Substitutions in an antibody Fv against a cupin domain-containing protein

The target is a cupin domain-containing protein from Actinomycetes.

Target sequence: MSGLWRIGPEEGAEFPYKPADTDTFHVIEGEAELETPDGEKIEVVAGGIYSFPAGFTATWRTRSPFMKFFVVG

Starting Fv, numbered sequentially along each chain: VH: EVQLVESGAEVKKPGSSVKVSCKASGYAFKIYDMHWVRQAPGQGLEWMGGIMLMYGYEYYAQKFQGRVTITADESTSTAYMELSSLRSEDTAVYYCARTPPESYDGMDVWGQGTTVTVSS VL: QSALTQPASVSGSLGQSVTISCTGTSSYIGAGKYVSWYQQHPGKAPNLMIYENKRASGVSNRFSGSKSGNTASLTISGLQAEDEADYYCSSFNWKLGNVFGGGTKLTVL

The two are predicted to dock like this:
């Protein structure tokens, strides 16, 4: 499955990121931080391509309006 | 055709719980957010909470935190809302509604509504 | 705490235009925020009319949304009898969730 995913313009959106299927995405707009339970911080930024496997767990924090094109599965 | 079909009307006693189901069809269930909105007789719409199905994240209106539980079953494409410790003011029509992942906030498809009546 | 404030009722004659206002704080309606509008006929589920200042699929071009400052507006031109309904504005905030305005009853005279 693929599509566009957006988080609105307010800063500080924060939620647990737990993809049930591999989530591969291209960041079109904005940036976010992924923080793993071990404290590792991963930056996802516009222009980047990222892939997180099923079962990956982190806290997702957006800092700006955010849009990605995703492929799951 | 995209549809959300809710479970039938319920009559409940104060202090009990109700669980309303919302069966989705005609679209990729797991990539859309699902929301629950209620409307008491003669009153406006009140958002209760939602679930970001792609990541299994539930979020709730502060008013309902601790009383409402939102869940989903991907294998049956069904979302659920359970409201506990029912009171007479919980008498309302309960709607499920979806939001596309590319949309900021538009609930583009709604269920038909489930009437829940709380009376002693 | 902020709510979206709508007039309780508005009215207009057949063929005229009306505007329904929705006022809130900048956290809900300010720059970069979007407001959605829903129409609800008696006994029916709400129907999305406007989101992100665009008409939802299948909605007549008689309906338009706009925003200025902390006020969003729904304008309905060429009023028809079927436009008589309740109208709700809505917005989303990650800290507060979704909120709906109190609703506006439109009467077509």
């Amino acid at each position: 499955m693929s599509g566009l995913w957006r988080i609105g313009p307010e800063e500080g959106a924060e939620f647990p990121y737990k993809p049930a299927d591999t989530d591969t995405f291209h960041v079109i707009e904005g940036e976010a931080e992924l923080e793993t339970p071990d404290g590792e911080k991963i930056e996802v930024v516009a222009g980047g391509i990222y892939s997180f496997p099923a079962g990956f767990t982190a806290t997702w924090r957006t800092r700006s309006p955010f849009m990605k094109f995703f492929v799951v599965g | 055709e995209v549809q959300l079909v809710e479970s039938g009307a319920e009559v409940k006693k104060p202090g009990s719980s109700v669980k309303v189901s919302c069966k989705a069809s005609g679209y990729a269930f797991k990539i859309y957010d699902m929301h629950w909105v209620r409307q008491a007789p003669g009153q406006g719409l009140e958002w209760m909470g939602g679930i970001m199905l792609m990541y299994g994240y539930e979020y709730y209106a502060q008013k309902f935190q601790g009383r409402v539980t939102i869940t989903a079953d991907e294998s049956t494409s069904t979302a659920y809302m359970e409201l506990s410790s029912l009171r007479s003011e919980d008498t309302a029509v309960y709607y499920c509604a979806r939001t596309p992942p590319e949309s900021y906030d538009g609930m583009d498809v709604w269920g038909q509504g489930t009437t829940v009546t709380v009376s002693s | 705490q902020s709510a979206l404030t709508q007039p309780a009722s508005v009215s207009g004659s057949l063929g005229q235009s009306v505007t329904i206002s929705c006022t809130g704080t900048s956290s809900y309606i300010g720059a970069g925020k979007y407001v959605s509008w829903y129409q609800q006929h008696p006994g029916k589920a709400p129907n999305l009319m406007i989101y992100e200042n665009k008409r939802a699929s299948g909605v007549s071009n008689r309906f338009s949304g706009s925003k200025s400052g902390n006020t969003a507006s729904l304008t309905i031109s060429g009023l028809q009898a079927e436009d008589e309904a309740d109208y709700y504005c809505s917005s989303f905030n990650w800290k507060l969730g979704n909120v709906f305005g109190g609703g506006t009853k439109l009467t077509v005279l």

All structures and binding effects here are computed, and it would take experiments to confirm them.

What does heavy-chain D105→Y do to binding? In the starting design, our first reference, this CDR-H3 aspartate has no lasting contact with the target.

Prediction: It strengthens binding, and this variant becomes the reference. The tyrosine grazes target P9 and E10, while heavy-chain Y104 loses its hydrogen bond to E10. Such light contact explains little, though removing a negative charge near E10 may help.

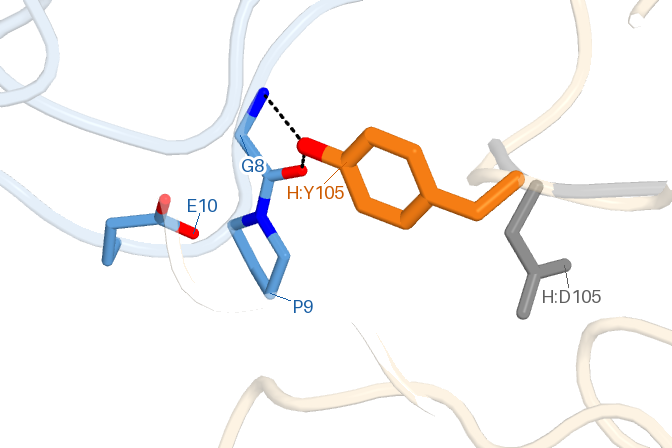
Heavy-chain D105→Y beside target G8, P9 and E10, with the old side chain gray, the new one orange and target residues blue. In every panel, a dashed line is a polar contact in that particular model; the discussion ignores those that don't recur across predictions.

How does heavy-chain E102→S compare with the reference? This CDR-H3 glutamate rests against L4, on a target strand.

Prediction: It probably underperforms by a wide margin. The variant cannot be placed reliably on the target, so its contacts are unknown. Serine may be too short to cover the leucine as glutamate's methylene groups do.

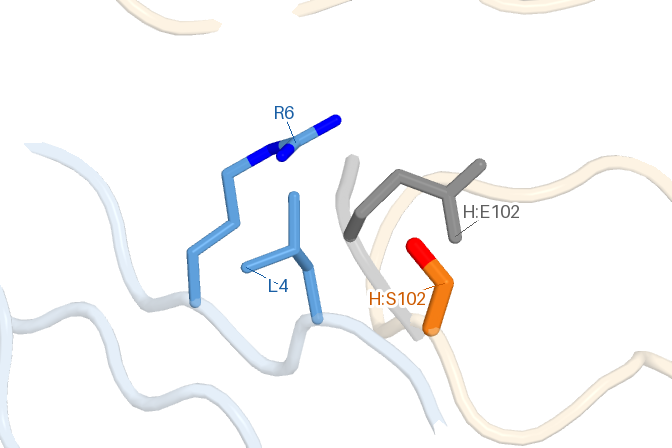
Heavy-chain E102→S with target L4 and R6.

Does the heavy-chain Y57→I variant bind more tightly or more loosely than the reference? The CDR-H2 tyrosine lies against target F15 and P16.

Prediction: Much more loosely. Isoleucine still reaches both residues, but heavy-chain M52 and Y55 lose target F15, and heavy-chain P101 loses target W5. New contacts with target A20 and D21 do not compensate. The flat ring may organize the surrounding packing in a way a branched side chain cannot.

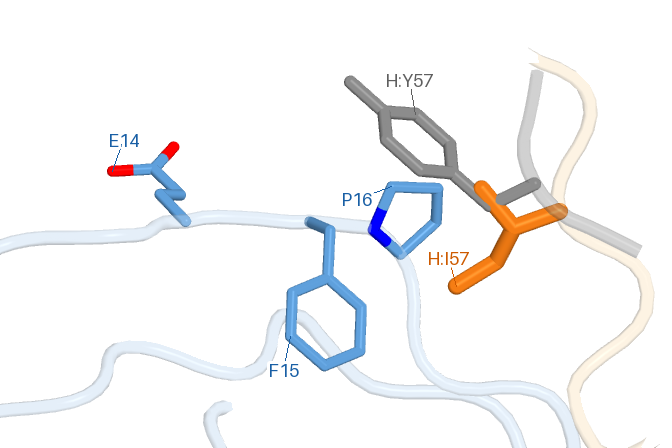
Heavy-chain Y57→I with target E14, F15 and P16.

Does heavy-chain E102→M reduce the binder's hold on the target? The glutamate being replaced leans on target L4.

Prediction: Yes, the hold is greatly reduced. No dependable bound structure emerges. Since long, nonpolar methionine fares poorly just as short serine does, length alone seems insufficient, and glutamate's carboxylate may matter.

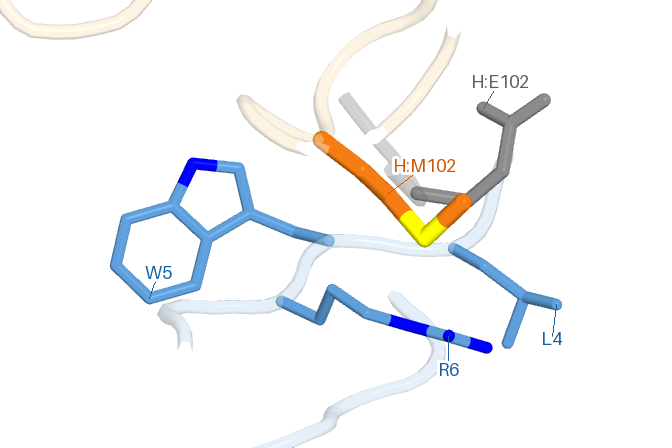
Heavy-chain E102→M with target L4, W5 and R6.

What is the verdict on heavy-chain M54→F: tighter, looser or the same? This CDR-H2 methionine nestles against target W5 and F70.

Prediction: Far looser. The modelled complex is too uncertain to show new contacts. A flexible methionine can plausibly adapt to the two aromatic residues where a rigid phenyl ring cannot.

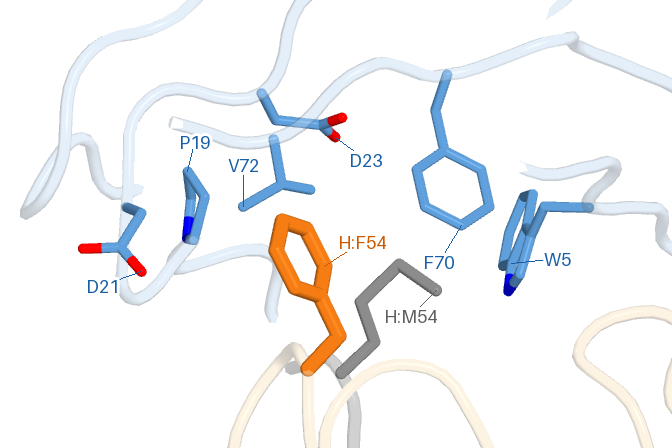
Heavy-chain M54→F with target W5, P19, D21, D23, F70 and V72.

What does heavy-chain A28→P do to binding? The alanine, in CDR-H1, only brushes target M1.

Prediction: Nothing notable; binding holds steady, and the reference keeps alanine. Proline makes fuller contact with M1, while heavy-chain Y104 slips off target G8. These small changes may cancel.

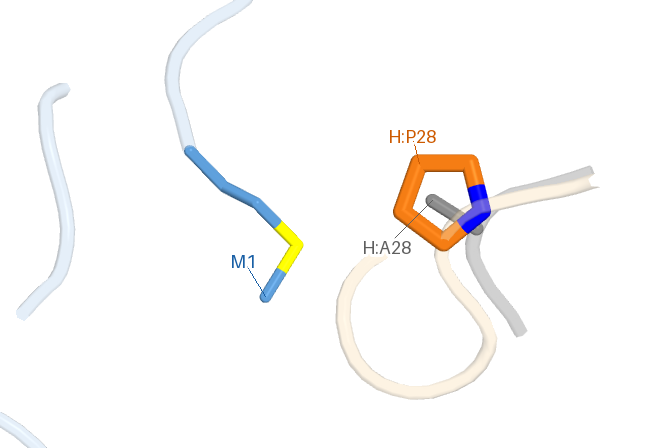
Heavy-chain A28→P with target M1.

How does light-chain K33→N measure up to the reference? This CDR-L1 lysine lies against target E10 and forms a salt bridge with it.

Prediction: It probably outperforms the reference, and it is carried forward. Asparagine keeps touching E10 without the salt bridge. Light-chain W94 gains a hydrogen bond to E10 and contact with target G12, and heavy-chain M54 gains a backbone hydrogen bond with target A20, although heavy-chain Y104 loses target G8. The shorter side chain may let its neighbors settle into a fit worth more than the charge pair.

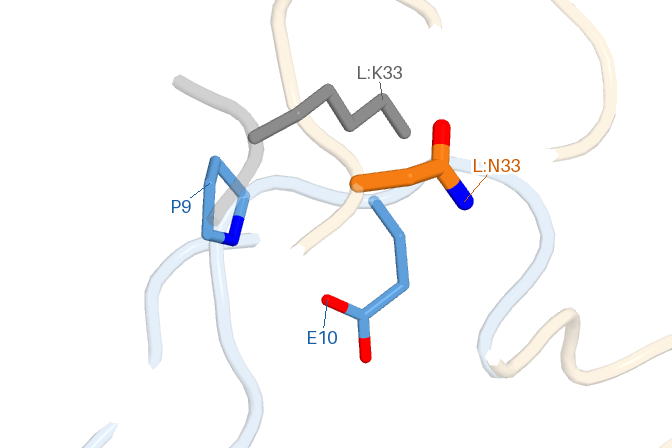
Light-chain K33→N with target P9 and E10.

Does light-chain W94→F make the Fv bind more tightly or more loosely? The CDR-L3 tryptophan spans target I7, E10, G12, A13 and F15 and hydrogen-bonds to E10.

Prediction: More loosely. Phenylalanine retains the nonpolar partners I7, A13 and F15 but loses E10 and G12, and the backbone bond between heavy-chain M54 and target A20 also goes. Tryptophan probably suits this spot because it offers both a broader ring and a hydrogen-bond donor.

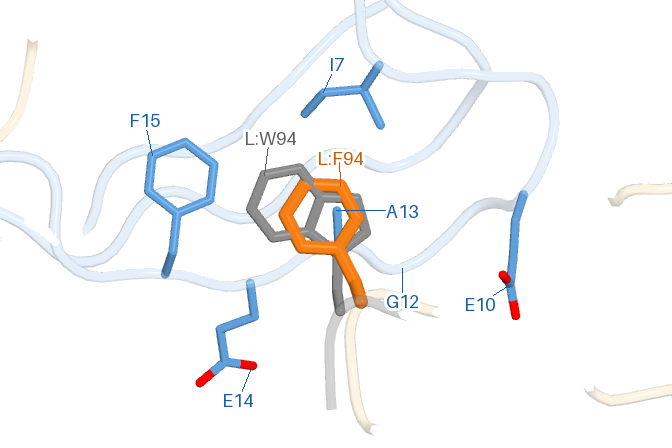
Light-chain W94→F with target I7, E10, G12, A13, E14 and F15.

Does light-chain G32→D reduce the hold on the target? This CDR-L1 glycine sits just within reach of target P9 and E10.

Prediction: Yes, severely. The variant has no trustworthy placement on the target. Aspartate could repel E10, or the binder's loop may simply accommodate a side chain poorly here.

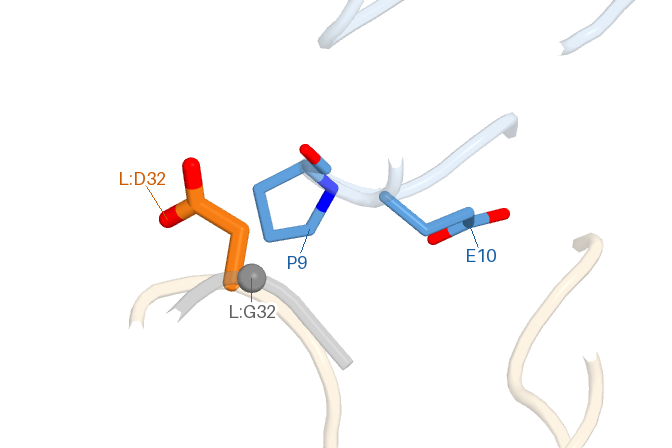
Light-chain G32→D with target P9 and E10, the variant overlaid on the reference's pose.

Is binding tighter, looser or the same with heavy-chain A28→Y? In the current reference, the alanine rests on target M1.

Prediction: Much looser. Tyrosine also rests on M1. Elsewhere, heavy-chain M52 and M54 pick up target W5 and V72 respectively, while heavy-chain E102 loses a backbone hydrogen bond to target R6 and light-chain W94 loses target G12. The contacts do not clearly explain so large a drop, but since compact proline was tolerated, bulk may shift how the binder sits.

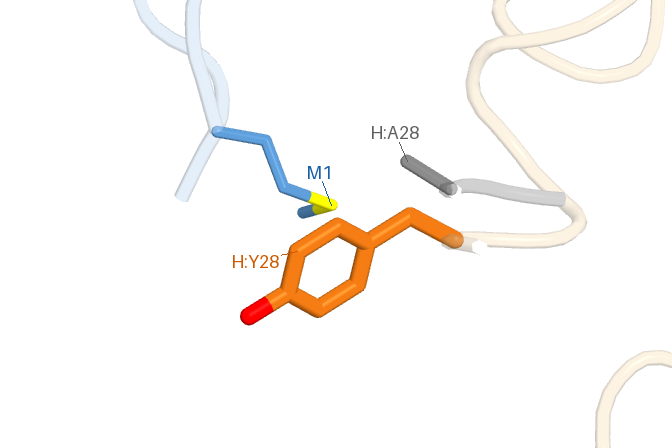
Heavy-chain A28→Y with target M1.

What does heavy-chain Y55→W do to binding? This CDR-H2 tyrosine touches target W5, F15, Y17 and P19, hydrogen-bonds to D23 and K68, and pairs its backbone with that of K18.

Prediction: It weakens binding sharply. Tryptophan touches W5, Y17, P19, D23 and K68, but the hydrogen bonds and the F15 contact disappear. The site appears to suit a ring tipped with a hydroxyl, which can serve aromatic and charged neighbors at once.

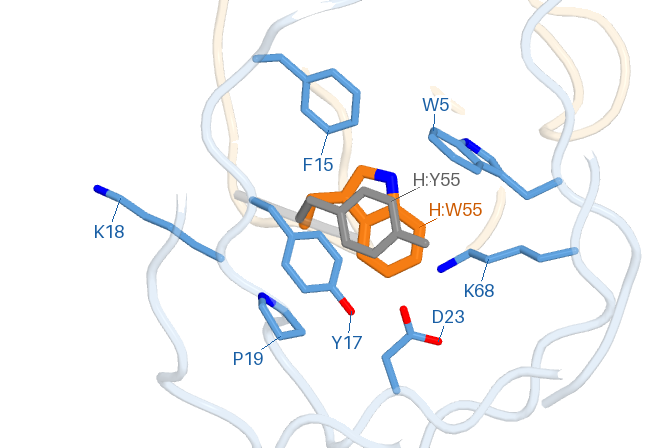
Heavy-chain Y55→W with target W5, F15, Y17, K18, P19, D23 and K68.

How does heavy-chain I31→N fare against the reference? The CDR-H1 isoleucine contacts target M1 and F70.

Prediction: It probably falls far short. Asparagine reaches the same pair, but heavy-chain A28 loses M1 and heavy-chain M54 loses its backbone bond with target A20. A polar amide likely pays a price for shedding water against these greasy side chains.

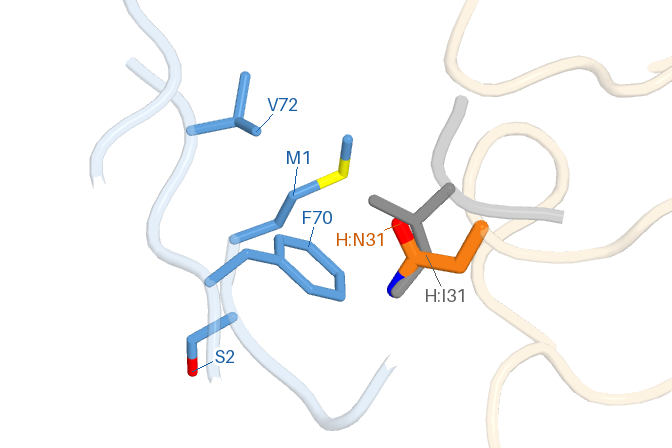
Heavy-chain I31→N with target M1, S2, F70 and V72.

Would the light-chain G32→M variant bind more tightly or more loosely than the reference? The glycine makes only glancing contact with target P9 and E10.

Prediction: More loosely. Methionine finds no stable partner. Heavy-chain Y104 regains target G8, but heavy-chain P101 loses target F70 and heavy-chain M54 loses its bond with target A20. With both a neutral and an acidic replacement disfavored, glycine's small size or backbone freedom probably matters.

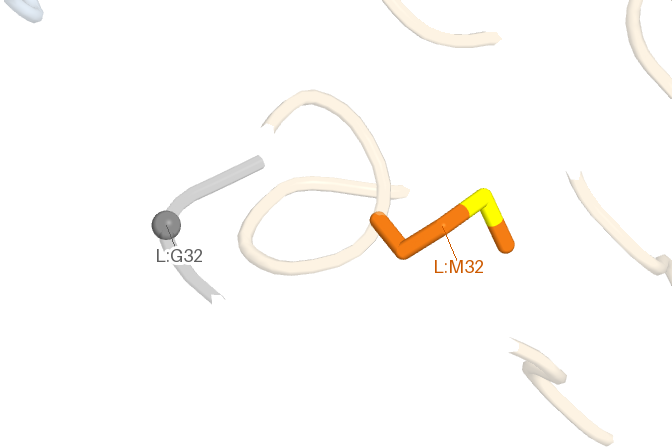
Light-chain G32→M, with the reference binder overlaid on the new pose and no target residue near enough to draw.

Does heavy-chain G56→E loosen the binder's hold? This CDR-H2 glycine skims K18 in a target loop.

Prediction: No, the hold becomes firmer, and this variant is the new reference. Glutamate forms a salt bridge with K18 and lies against target A20, although heavy-chain Y55 loses target P19. The gain likely comes from placing a complementary charge where there was no side chain.

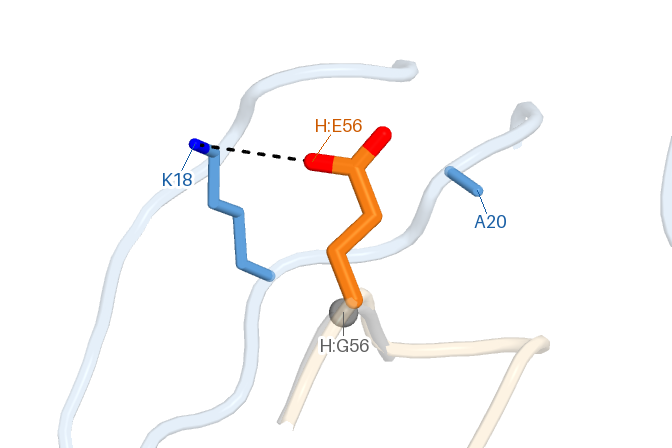
Heavy-chain G56→E with target K18 and A20.

What is the verdict on heavy-chain Y57→I now that E56 is its neighbor: tighter, looser or the same? The tyrosine still covers target F15 and P16.

Prediction: Far looser again. Isoleucine keeps both contacts, yet heavy-chain Y55 once more loses F15. The repeat supports the idea that the Y57 ring helps hold this aromatic cluster together.

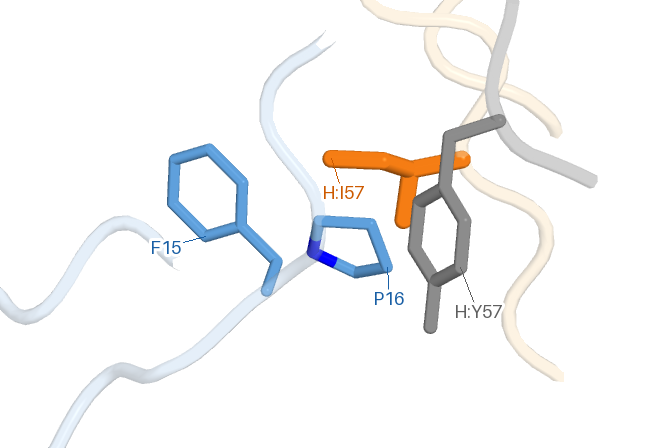
Heavy-chain Y57→I with target F15 and P16.

What does heavy-chain Y105→R do to binding? In this reference, the tyrosine lies against target G8 and hydrogen-bonds to its backbone.

Prediction: It weakens binding. Arginine makes no persistent contact, and heavy-chain Y104 loses target I7. Tyrosine is thus favored over both an acidic and a basic residue, which suggests that its fit against the target loop counts for more than charge.

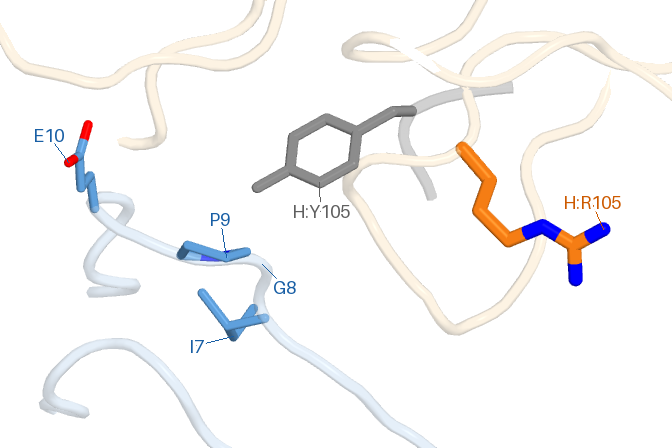
Heavy-chain Y105→R with target I7, G8, P9 and E10.

How does heavy-chain M52→G compare with the reference? This CDR-H2 methionine presses against target F15.

Prediction: It probably underperforms badly. Glycine has no stable contact, heavy-chain Y55 and Y57 both lose F15, and heavy-chain M54 trades target W5 for V72. Added contact between heavy-chain E56 and target K18 does not make up for this. The methionine seems to brace its whole loop against the target's aromatic patch.

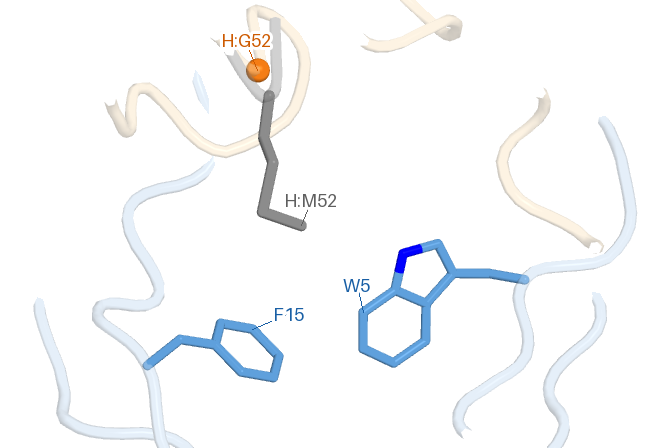
Heavy-chain M52→G with target W5 and F15.

The best design overall carries heavy-chain D105→Y + light-chain K33→N + heavy-chain G56→E. It is predicted to bind far better than the starting design, and its interface is modelled with confidence.

Final Fv: VH: EVQLVESGAEVKKPGSSVKVSCKASGYAFKIYDMHWVRQAPGQGLEWMGGIMLMYEYEYYAQKFQGRVTITADESTSTAYMELSSLRSEDTAVYYCARTPPESYYGMDVWGQGTTVTVSS VL: QSALTQPASVSGSLGQSVTISCTGTSSYIGAGNYVSWYQQHPGKAPNLMIYENKRASGVSNRFSGSKSGNTASLTISGLQAEDEADYYCSSFNWKLGNVFGGGTKLTVL

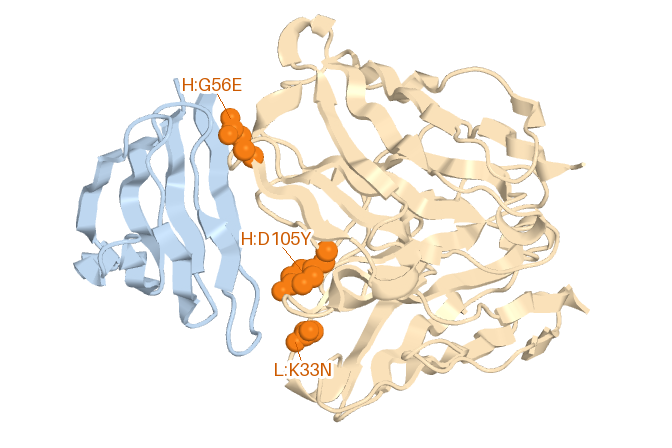
The whole final complex, with the target pale blue, the binder pale orange and the side chains that differ from the start as orange spheres.

Against this target, the predictions favor a closely fitted cover for the aromatic patch of W5, F15, Y17 and F70. Heavy-chain CDR-H2 supplies it with flexible methionines at 52 and 54 and tyrosines at 55 and 57, with Y55 also hydrogen-bonding to target K68. Beside the patch, target M1 and F70 favor nonpolar isoleucine at heavy-chain 31, and heavy-chain 28 is best kept compact, as alanine or proline.

Along the target stretch from L4 to A13, the predictions favor glutamate at heavy-chain 102, which joins heavy-chain P101 in backbone pairing with the target strand, and tyrosine at heavy-chain 105 against G8. On the light chain they favor tryptophan at 94, glycine at 32 and asparagine over lysine at 33. At the target's other loop, K18 favors a glutamate at heavy-chain 56.

The changes to avoid, by these predictions, are bulkier rings at heavy-chain 28, 54 and 55, loss of the side chain at 52 or the ring at 57, a polar residue at 31, a charge at 105 and replacement of E102. On the light chain, avoid enlarging G32 or shrinking W94. Judge each substitution by its neighbors too: a design can give up a salt bridge and improve, or keep its direct contacts and fare much worse.